# A minibinder against a Bacteroidota acyltransferase domain protein

The target was a phospholipid/glycerol acyltransferase domain-containing protein from Bacteroidota.

Target sequence: MKSFSNFILRLIGWKITGQTELPEKCVICVAPHTSNWDLPLGLTVYSALGRKASFLIKKEWFFFPMNLIFKGLGGIPVDRSRKTSLTEQMSEIYAKRENFQLAITPEATRKLNAEWKKGFYFIALAANVPIVVAALDYGKKEADFKKILMPTGDVDADLEIIKACYKGVVAKHPQYFSL

Starting binder sequence: SMINYLIDLYRDFMKFLKKFEDSEDGPEILILGIWIFLLFAQRKLNKVPGGVSEEEEREFLKELARITYETFFAN

Structure prediction before any mutation:
Amino acid sequence: MKSFSNFILRLIGWKITGQTELPEKCVICVAPHTSNWDLPLGLTVYSALGRKASFLIKKEWFFFPMNLIFKGLGGIPVDRSRKTSLTEQMSEIYAKRENFQLAITPEATRKLNAEWKKGFYFIALAANVPIVVAALDYGKKEADFKKILMPTGDVDADLEIIKACYKGVVAKHPQYFSL
Amino acid sequence: SMINYLIDLYRDFMKFLKKFEDSEDGPEILILGIWIFLLFAQRKLNKVPGGVSEEEEREFLKELARITYETFFAN
């Protein structure tokens, strides 16, 4: 698993940098997210570290054969039309497992004026787990684990710190990424 | 075997991706799909008791390439 992923990263010219000693329970904030390439790239990076992360997948993509492949890669189907909040659903998983690492992208749209969704923050707060701030920088070709922090409950202050970590990071499609 | 299971699943996956062959994004979809499948296959093969030899992996990858060619390029 590690050697295959490291081979792929070398082939495409990507490096892993930053804080690579990561918690067994965490929320991984991954930004920027402007491309379908971000998913396989992020999976390859995390596999190269010898780690597995789960990620959220729209329920509409959970059909044969995609459901077997996504489930095997750690994909969790979600249905945003349900009354039970995503925060509650994820908190239950964190409570039941000794090891759970959930990768979430804070941007929901690929439009210029997209505001960050705060779901990843409130999931981490409710589950009482740290947030890993991870950047996919297409300009430098670096997957950079910039910071690990515990949410304090002051969402505006914590988000300001988190967003500052992404200053200068180059998305694959920079026209769709904003802070 | 796990290898035979993955080969059969790859055939079904390539048939699914074939539906997008004529789209503007068809080549990108194929490359992304192959990338995702290889990550999935590696996870499954790493769980095989006793492991999979380098020779078995090579033959597996050759078979995936044959299926890709037969699906997209032979006809």

All structures and changes in binding described here were predicted by computation, not measured.

## The target surface from F64 to L73

The mutation D12E, in the binder's first helix, was predicted to boost binding over the starting design. The aspartate had rested against target F64, and the glutamate did the same. Its extra methylene group may have offered the aromatic ring more nonpolar surface while keeping the charge, although no new partner appeared. This variant became the current lead.

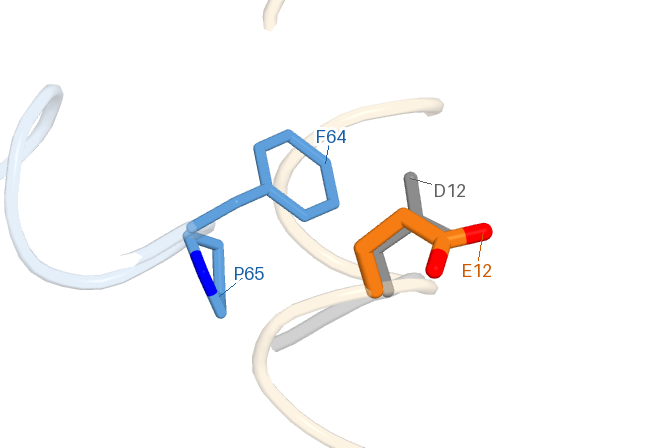
The binder mutation D12E, with the old side chain in gray, the new one in orange, and target F64 and P65 in blue. Dashes in these pictures mark polar contacts in a single prediction; the text goes by what most predictions agree on, which may be fewer bonds.

R43K, in the second helix, was predicted to diminish binding. The arginine had lain against target L73 and formed a hydrogen bond to its backbone. Lysine shifted both interactions to target G72 and brought its positive charge close to target K52. Repulsion between the lysines may explain why an exchange that preserved charge still carried a cost, and R43 was retained.

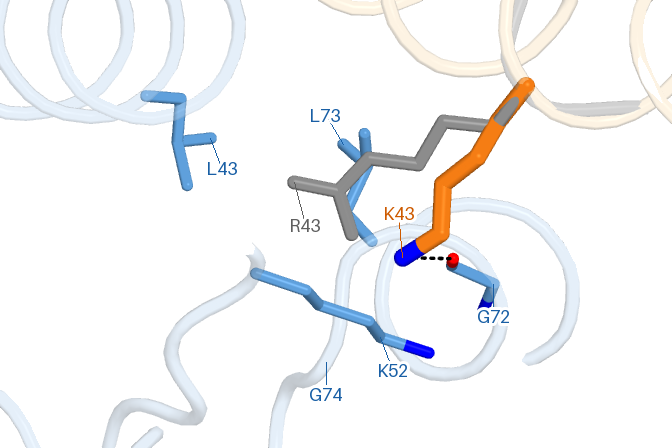
R43K on the binder, with target L43, K52, G72, L73 and G74.

The variant carrying F37M, also in the second helix, was predicted to diminish binding greatly and was set aside. The phenylalanine had pressed against target I69, whereas with methionine the binder could not be placed reliably. Both residues are hydrophobic, so the broad, rigid ring probably supplied a fit that a flexible chain could not reproduce.

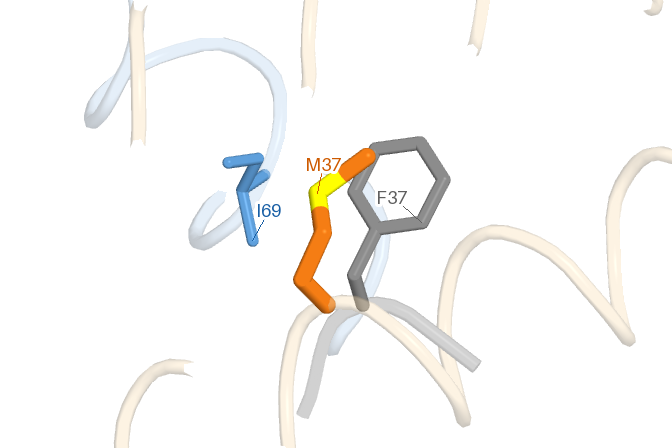
The binder's F37M mutation beside target I69.

In the first helix, F13L was predicted to boost binding. Phenylalanine had touched target P65, M66 and I69, while leucine kept only I69. Target P65 also lost its contact with binder F16 and gained one with binder E12. The helix may have settled differently against this hydrophobic patch, but the contacts did not clearly explain the gain. F13L joined D12E in the current lead.

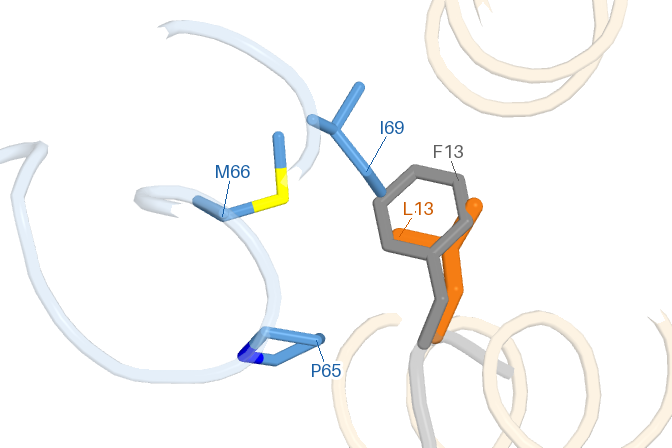
F13L on the binder, near target P65, M66 and I69.

## The binder's second helix and N-terminal stretch

E28V, early in the second helix, was predicted to diminish binding sharply. The glutamate had both leaned on target W37 and formed a hydrogen bond with it, and the valine variant gave no dependable model of the complex. Valine is short, branched near the backbone and less suited to a helix, so lost reach, polarity or helical stability could each have contributed. E28 stayed.

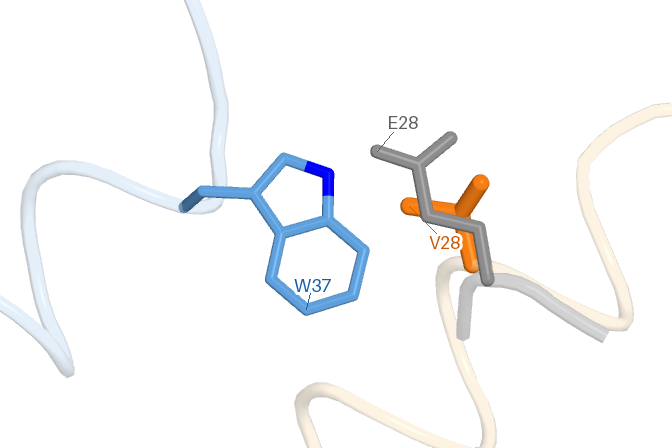
The binder variant E28V laid onto the earlier design's pose, beside target W37.

With S1D, at the binder's N-terminus, predicted binding was essentially unchanged. Neither serine nor aspartate made a lasting contact with the target, so the added negative charge presumably had little to act on. The mutation was not carried forward.

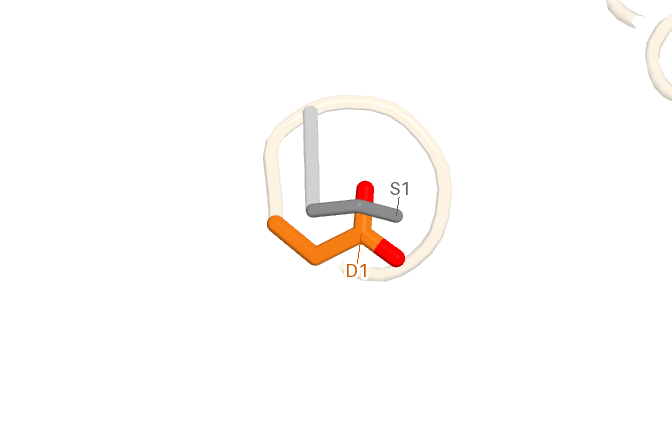
S1D on the binder, with no target residue close enough to be drawn.

The second-helix mutation F40L was predicted to diminish binding severely and was dropped. The phenylalanine had spanned target L68, I69, G72 and L73, and with leucine the binder's position became uncertain. A glycine such as G72 leaves a hollow on a helix surface that a large ring can cover, and leucine probably filled that space less well.

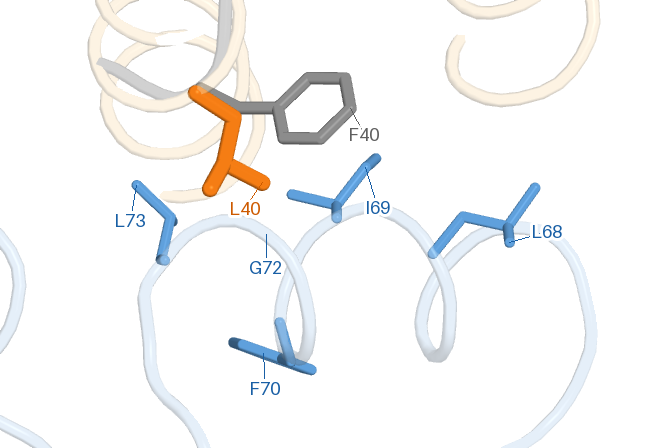
The binder variant F40L laid onto the earlier design's pose, with target L68, I69, F70, G72 and L73.

Near the end of the same helix, N46K was predicted to leave binding about the same. Asparagine had touched target M1 and formed a hydrogen bond to its backbone. Lysine found no steady partner, while binder F16 regained contact with target P65. The bond to M1 therefore seemed dispensable, or its loss was offset. The current lead kept N46.

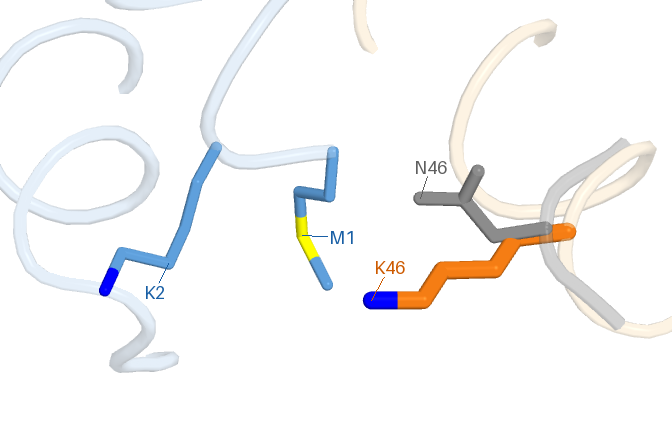
N46K on the binder, next to target M1 and K2.

Predicted binding was greatly diminished by L9Y, in the first helix. The leucine had sat against target F64, but no trustworthy arrangement of the two proteins emerged with tyrosine. The larger ring may have crowded the site, or its hydroxyl may have been buried without a partner. L9 was kept.

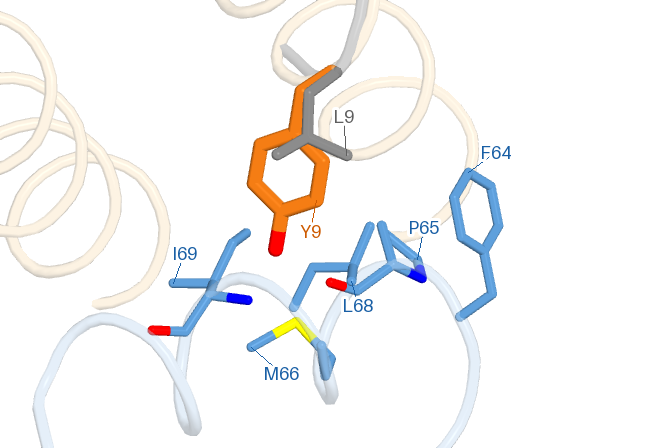
The binder variant L9Y laid onto the earlier design's pose, among target F64, P65, M66, L68 and I69.

## The patches around target W37, M1 and I69

L32D, in the second helix, had little effect on predicted binding and was not adopted. Leucine had met target N36, W37 and P40. Aspartate kept W37 and P40, while binder L39 lost its contacts with target P40 and T44. That a short, charged residue was tolerated suggested that position 32 was partly exposed to water and did not require a hydrophobic side chain.

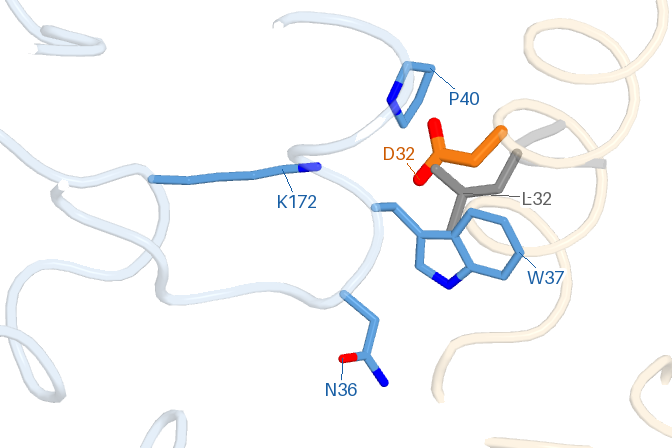
L32D on the binder, with target N36, W37, P40 and K172.

Farther along that helix, Q42H was predicted to diminish binding. Glutamine had lain against target M1 and F4, forming hydrogen bonds to the M1 backbone and to target S5. Histidine preserved the packing but neither bond. Its rigid ring probably could not position a donor and an acceptor as the flexible amide had, and Q42 remained.

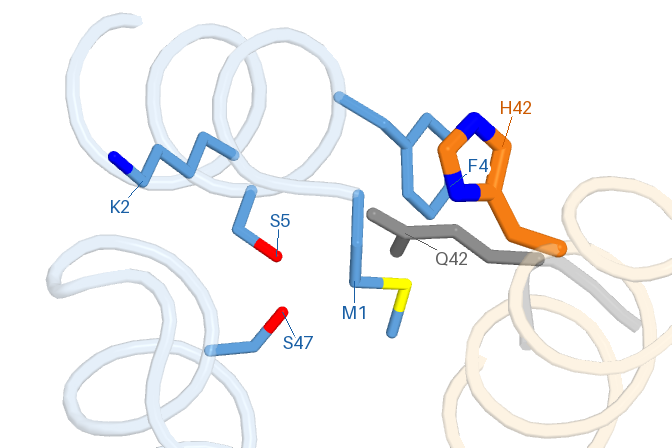
The binder's Q42H mutation, with target M1, K2, F4, S5 and S47.

The variant with L13Y, in the first helix, was predicted to bind about as well as the current lead. Where leucine had reached only target I69, tyrosine also reached P65 and M66, much as the original phenylalanine had, and binder I31 lost touch with target W37. An aromatic ring was thus acceptable here, which argued against size alone as the reason for the earlier gain from F13L. L13 stayed.

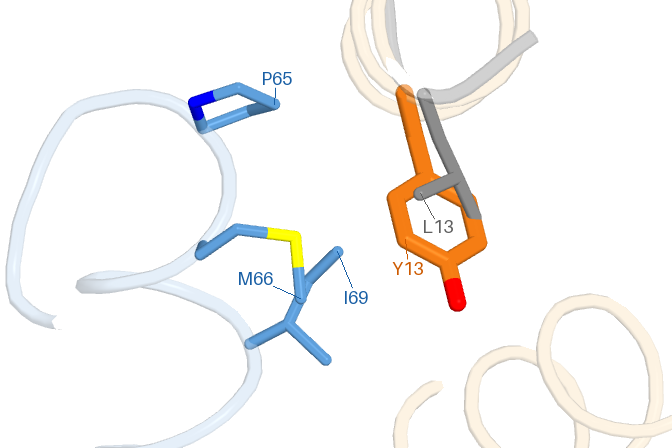
L13Y on the binder, beside target P65, M66 and I69.

N46L, late in the second helix, was predicted to diminish binding and was discarded. Leucine only grazed target M1 and could not make the asparagine's hydrogen bond to its backbone. Lysine had given up that bond without a penalty, however, so the cost more plausibly came from placing a nonpolar side chain at an exposed edge.

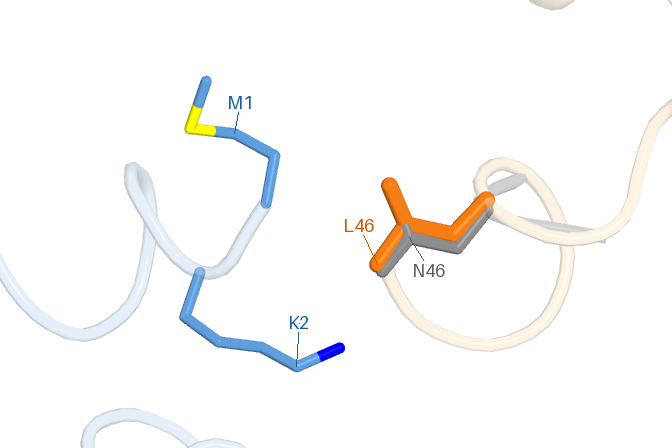
N46L on the binder, near target M1 and K2.

The mutation I31Y, earlier in the second helix, was predicted to diminish binding greatly. Tyrosine lay against target W37, as isoleucine had, and binder F16 gained a contact with target P65, so the contacts did not account for the loss. One possibility was that the bulkier ring fitted beside the tryptophan only with strain. I31 was retained.

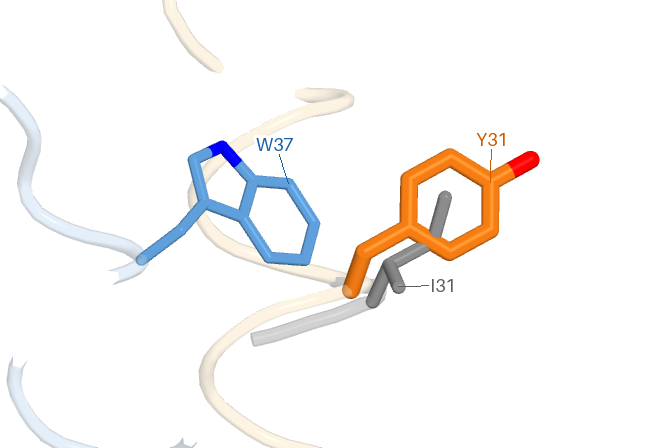
The binder's I31Y mutation next to target W37.

## The target's N-terminus, W37 and K52

Q42A, in the second helix, was predicted to diminish binding steeply and was not kept. Alanine removed the atoms that had covered target M1 and F4 and formed hydrogen bonds with M1 and S5, and the complex could no longer be modelled with confidence. Since histidine had kept the packing and cost less, both the bulk of glutamine and its polar end appeared to matter.

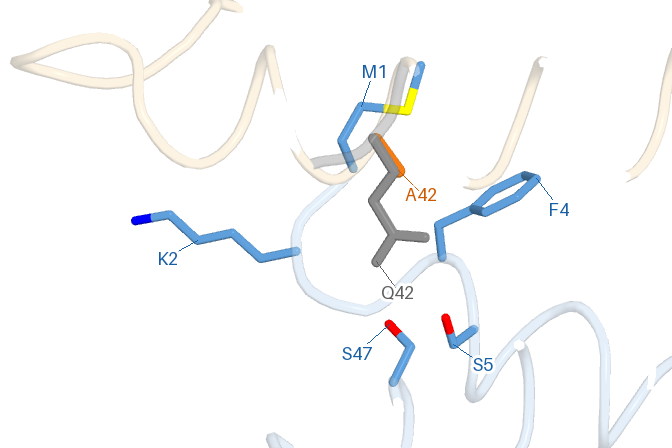
Q42A on the binder, with target M1, K2, F4, S5 and S47.

In the third helix, E57Q made no appreciable difference to predicted binding. The glutamate had merely brushed target M1, and glutamine had no persistent contact. The charge at this peripheral position seemed to contribute little, and the current lead was unchanged.

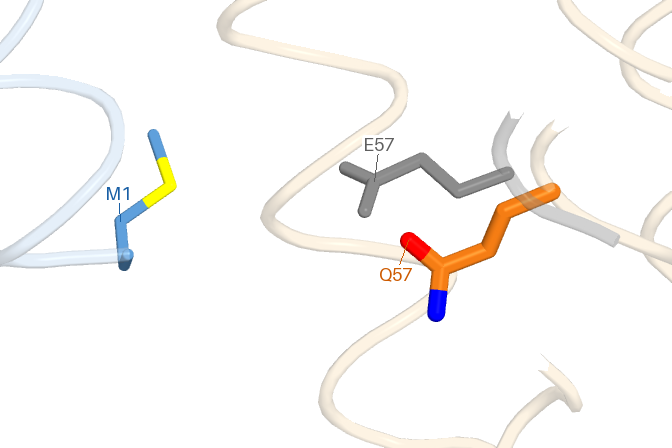
E57Q on the binder, shown with target M1.

The second-helix mutation L32Q was predicted to boost binding. Glutamine kept the leucine's contacts with target N36 and W37 but not P40, and binder E28 lost its hydrogen bond to W37. A long, neutral, polar side chain may have suited this partly exposed site, reaching N36 as aspartate had not while tolerating water better than leucine. The result also suggested that the E28 hydrogen bond was not essential. L32Q was added to the current lead.

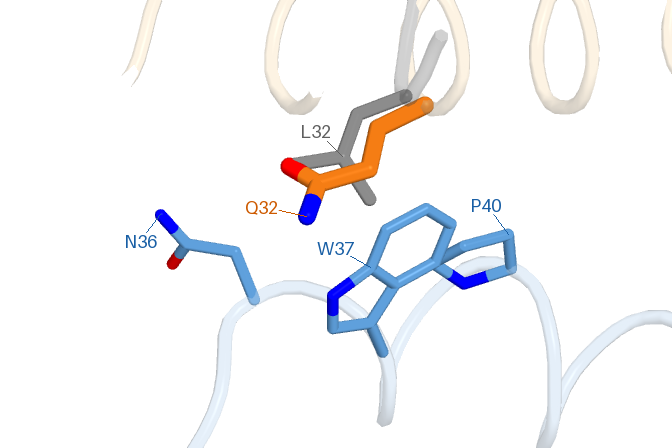
L32Q on the binder, beside target N36, W37 and P40.

With R43H, in the same helix, binding was predicted to stay about level. Arginine had touched target M1 and L73 and bonded to the L73 backbone, whereas histidine rested against target K52. Binder W35 gained contact with target F4, and binder Q42 formed hydrogen bonds to the backbone of target F4 and S5. Binder L9 left target P65, and binder K47 was no longer close to the like charge of K52. These gains and losses may have cancelled, with the mostly neutral histidine avoiding the repulsion proposed for lysine. R43 was kept.

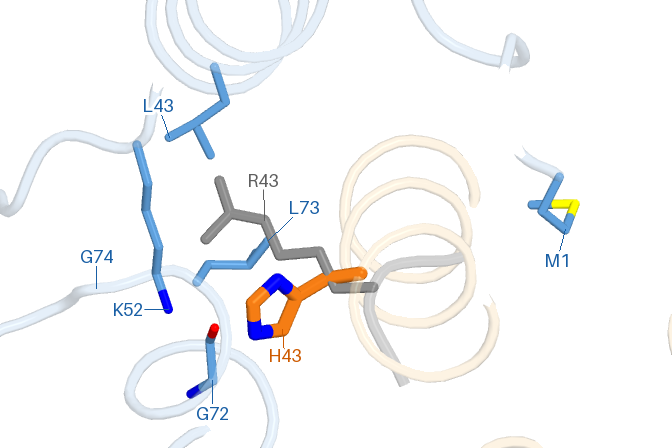
R43H on the binder, with target M1, L43, K52, G72, L73 and G74.

## The interface as a whole

The best design carried D12E, F13L and L32Q. Together these mutations were predicted to boost binding greatly over the starting design, and the interface was modelled with confidence.

Final binder sequence: SMINYLIDLYRELMKFLKKFEDSEDGPEILIQGIWIFLLFAQRKLNKVPGGVSEEEEREFLKELARITYETFFAN

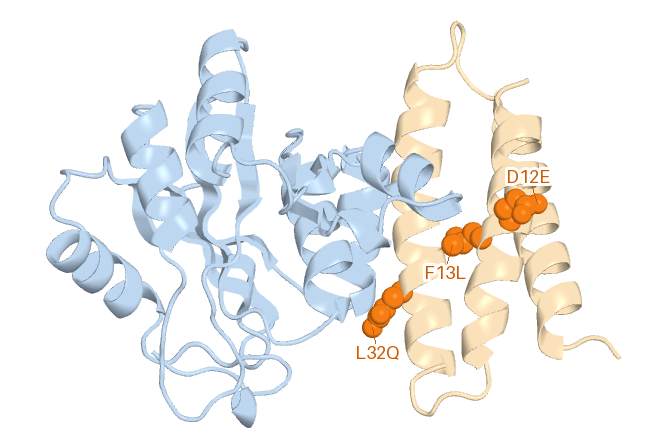
The whole final complex, with the target in pale blue, the binder in pale orange and the side chains that differ from the start as orange spheres.

The predictions favored a binder that met this largely hydrophobic target surface with closely matched shapes. On the second helix, phenylalanine was preferred at position 37, against target I69, and at position 40, across target L68, I69, G72 and L73. Aliphatic residues were preferred to tyrosine at position 9, by target F64, and at position 31, by target W37. Binder W35 lay among target I8, I12, W37, P40 and L41 and formed a hydrogen bond to T44. It looked central, but like binder F16, L38 and L39 it was never mutated, so its importance was inferred from the structure alone.

Around that core, the predictions favored long polar side chains able to rest on nonpolar groups: glutamate at position 12 by target F64, glutamate at 28 and glutamine at 32 by target W37, and glutamine at 42 by target M1 and F4. Position 13 accepted leucine or tyrosine, position 43 arginine or histidine, and position 46 asparagine or lysine. The mutations at positions 1 and 57 hardly mattered.

The predictions weighed most heavily against replacing the rings at binder positions 37 and 40, introducing tyrosine at 9 or 31, and shortening 28 or 42 to a small nonpolar residue. They also disfavored histidine at 42, leucine at 46, and a lysine at 43 that brought its charge close to target K52.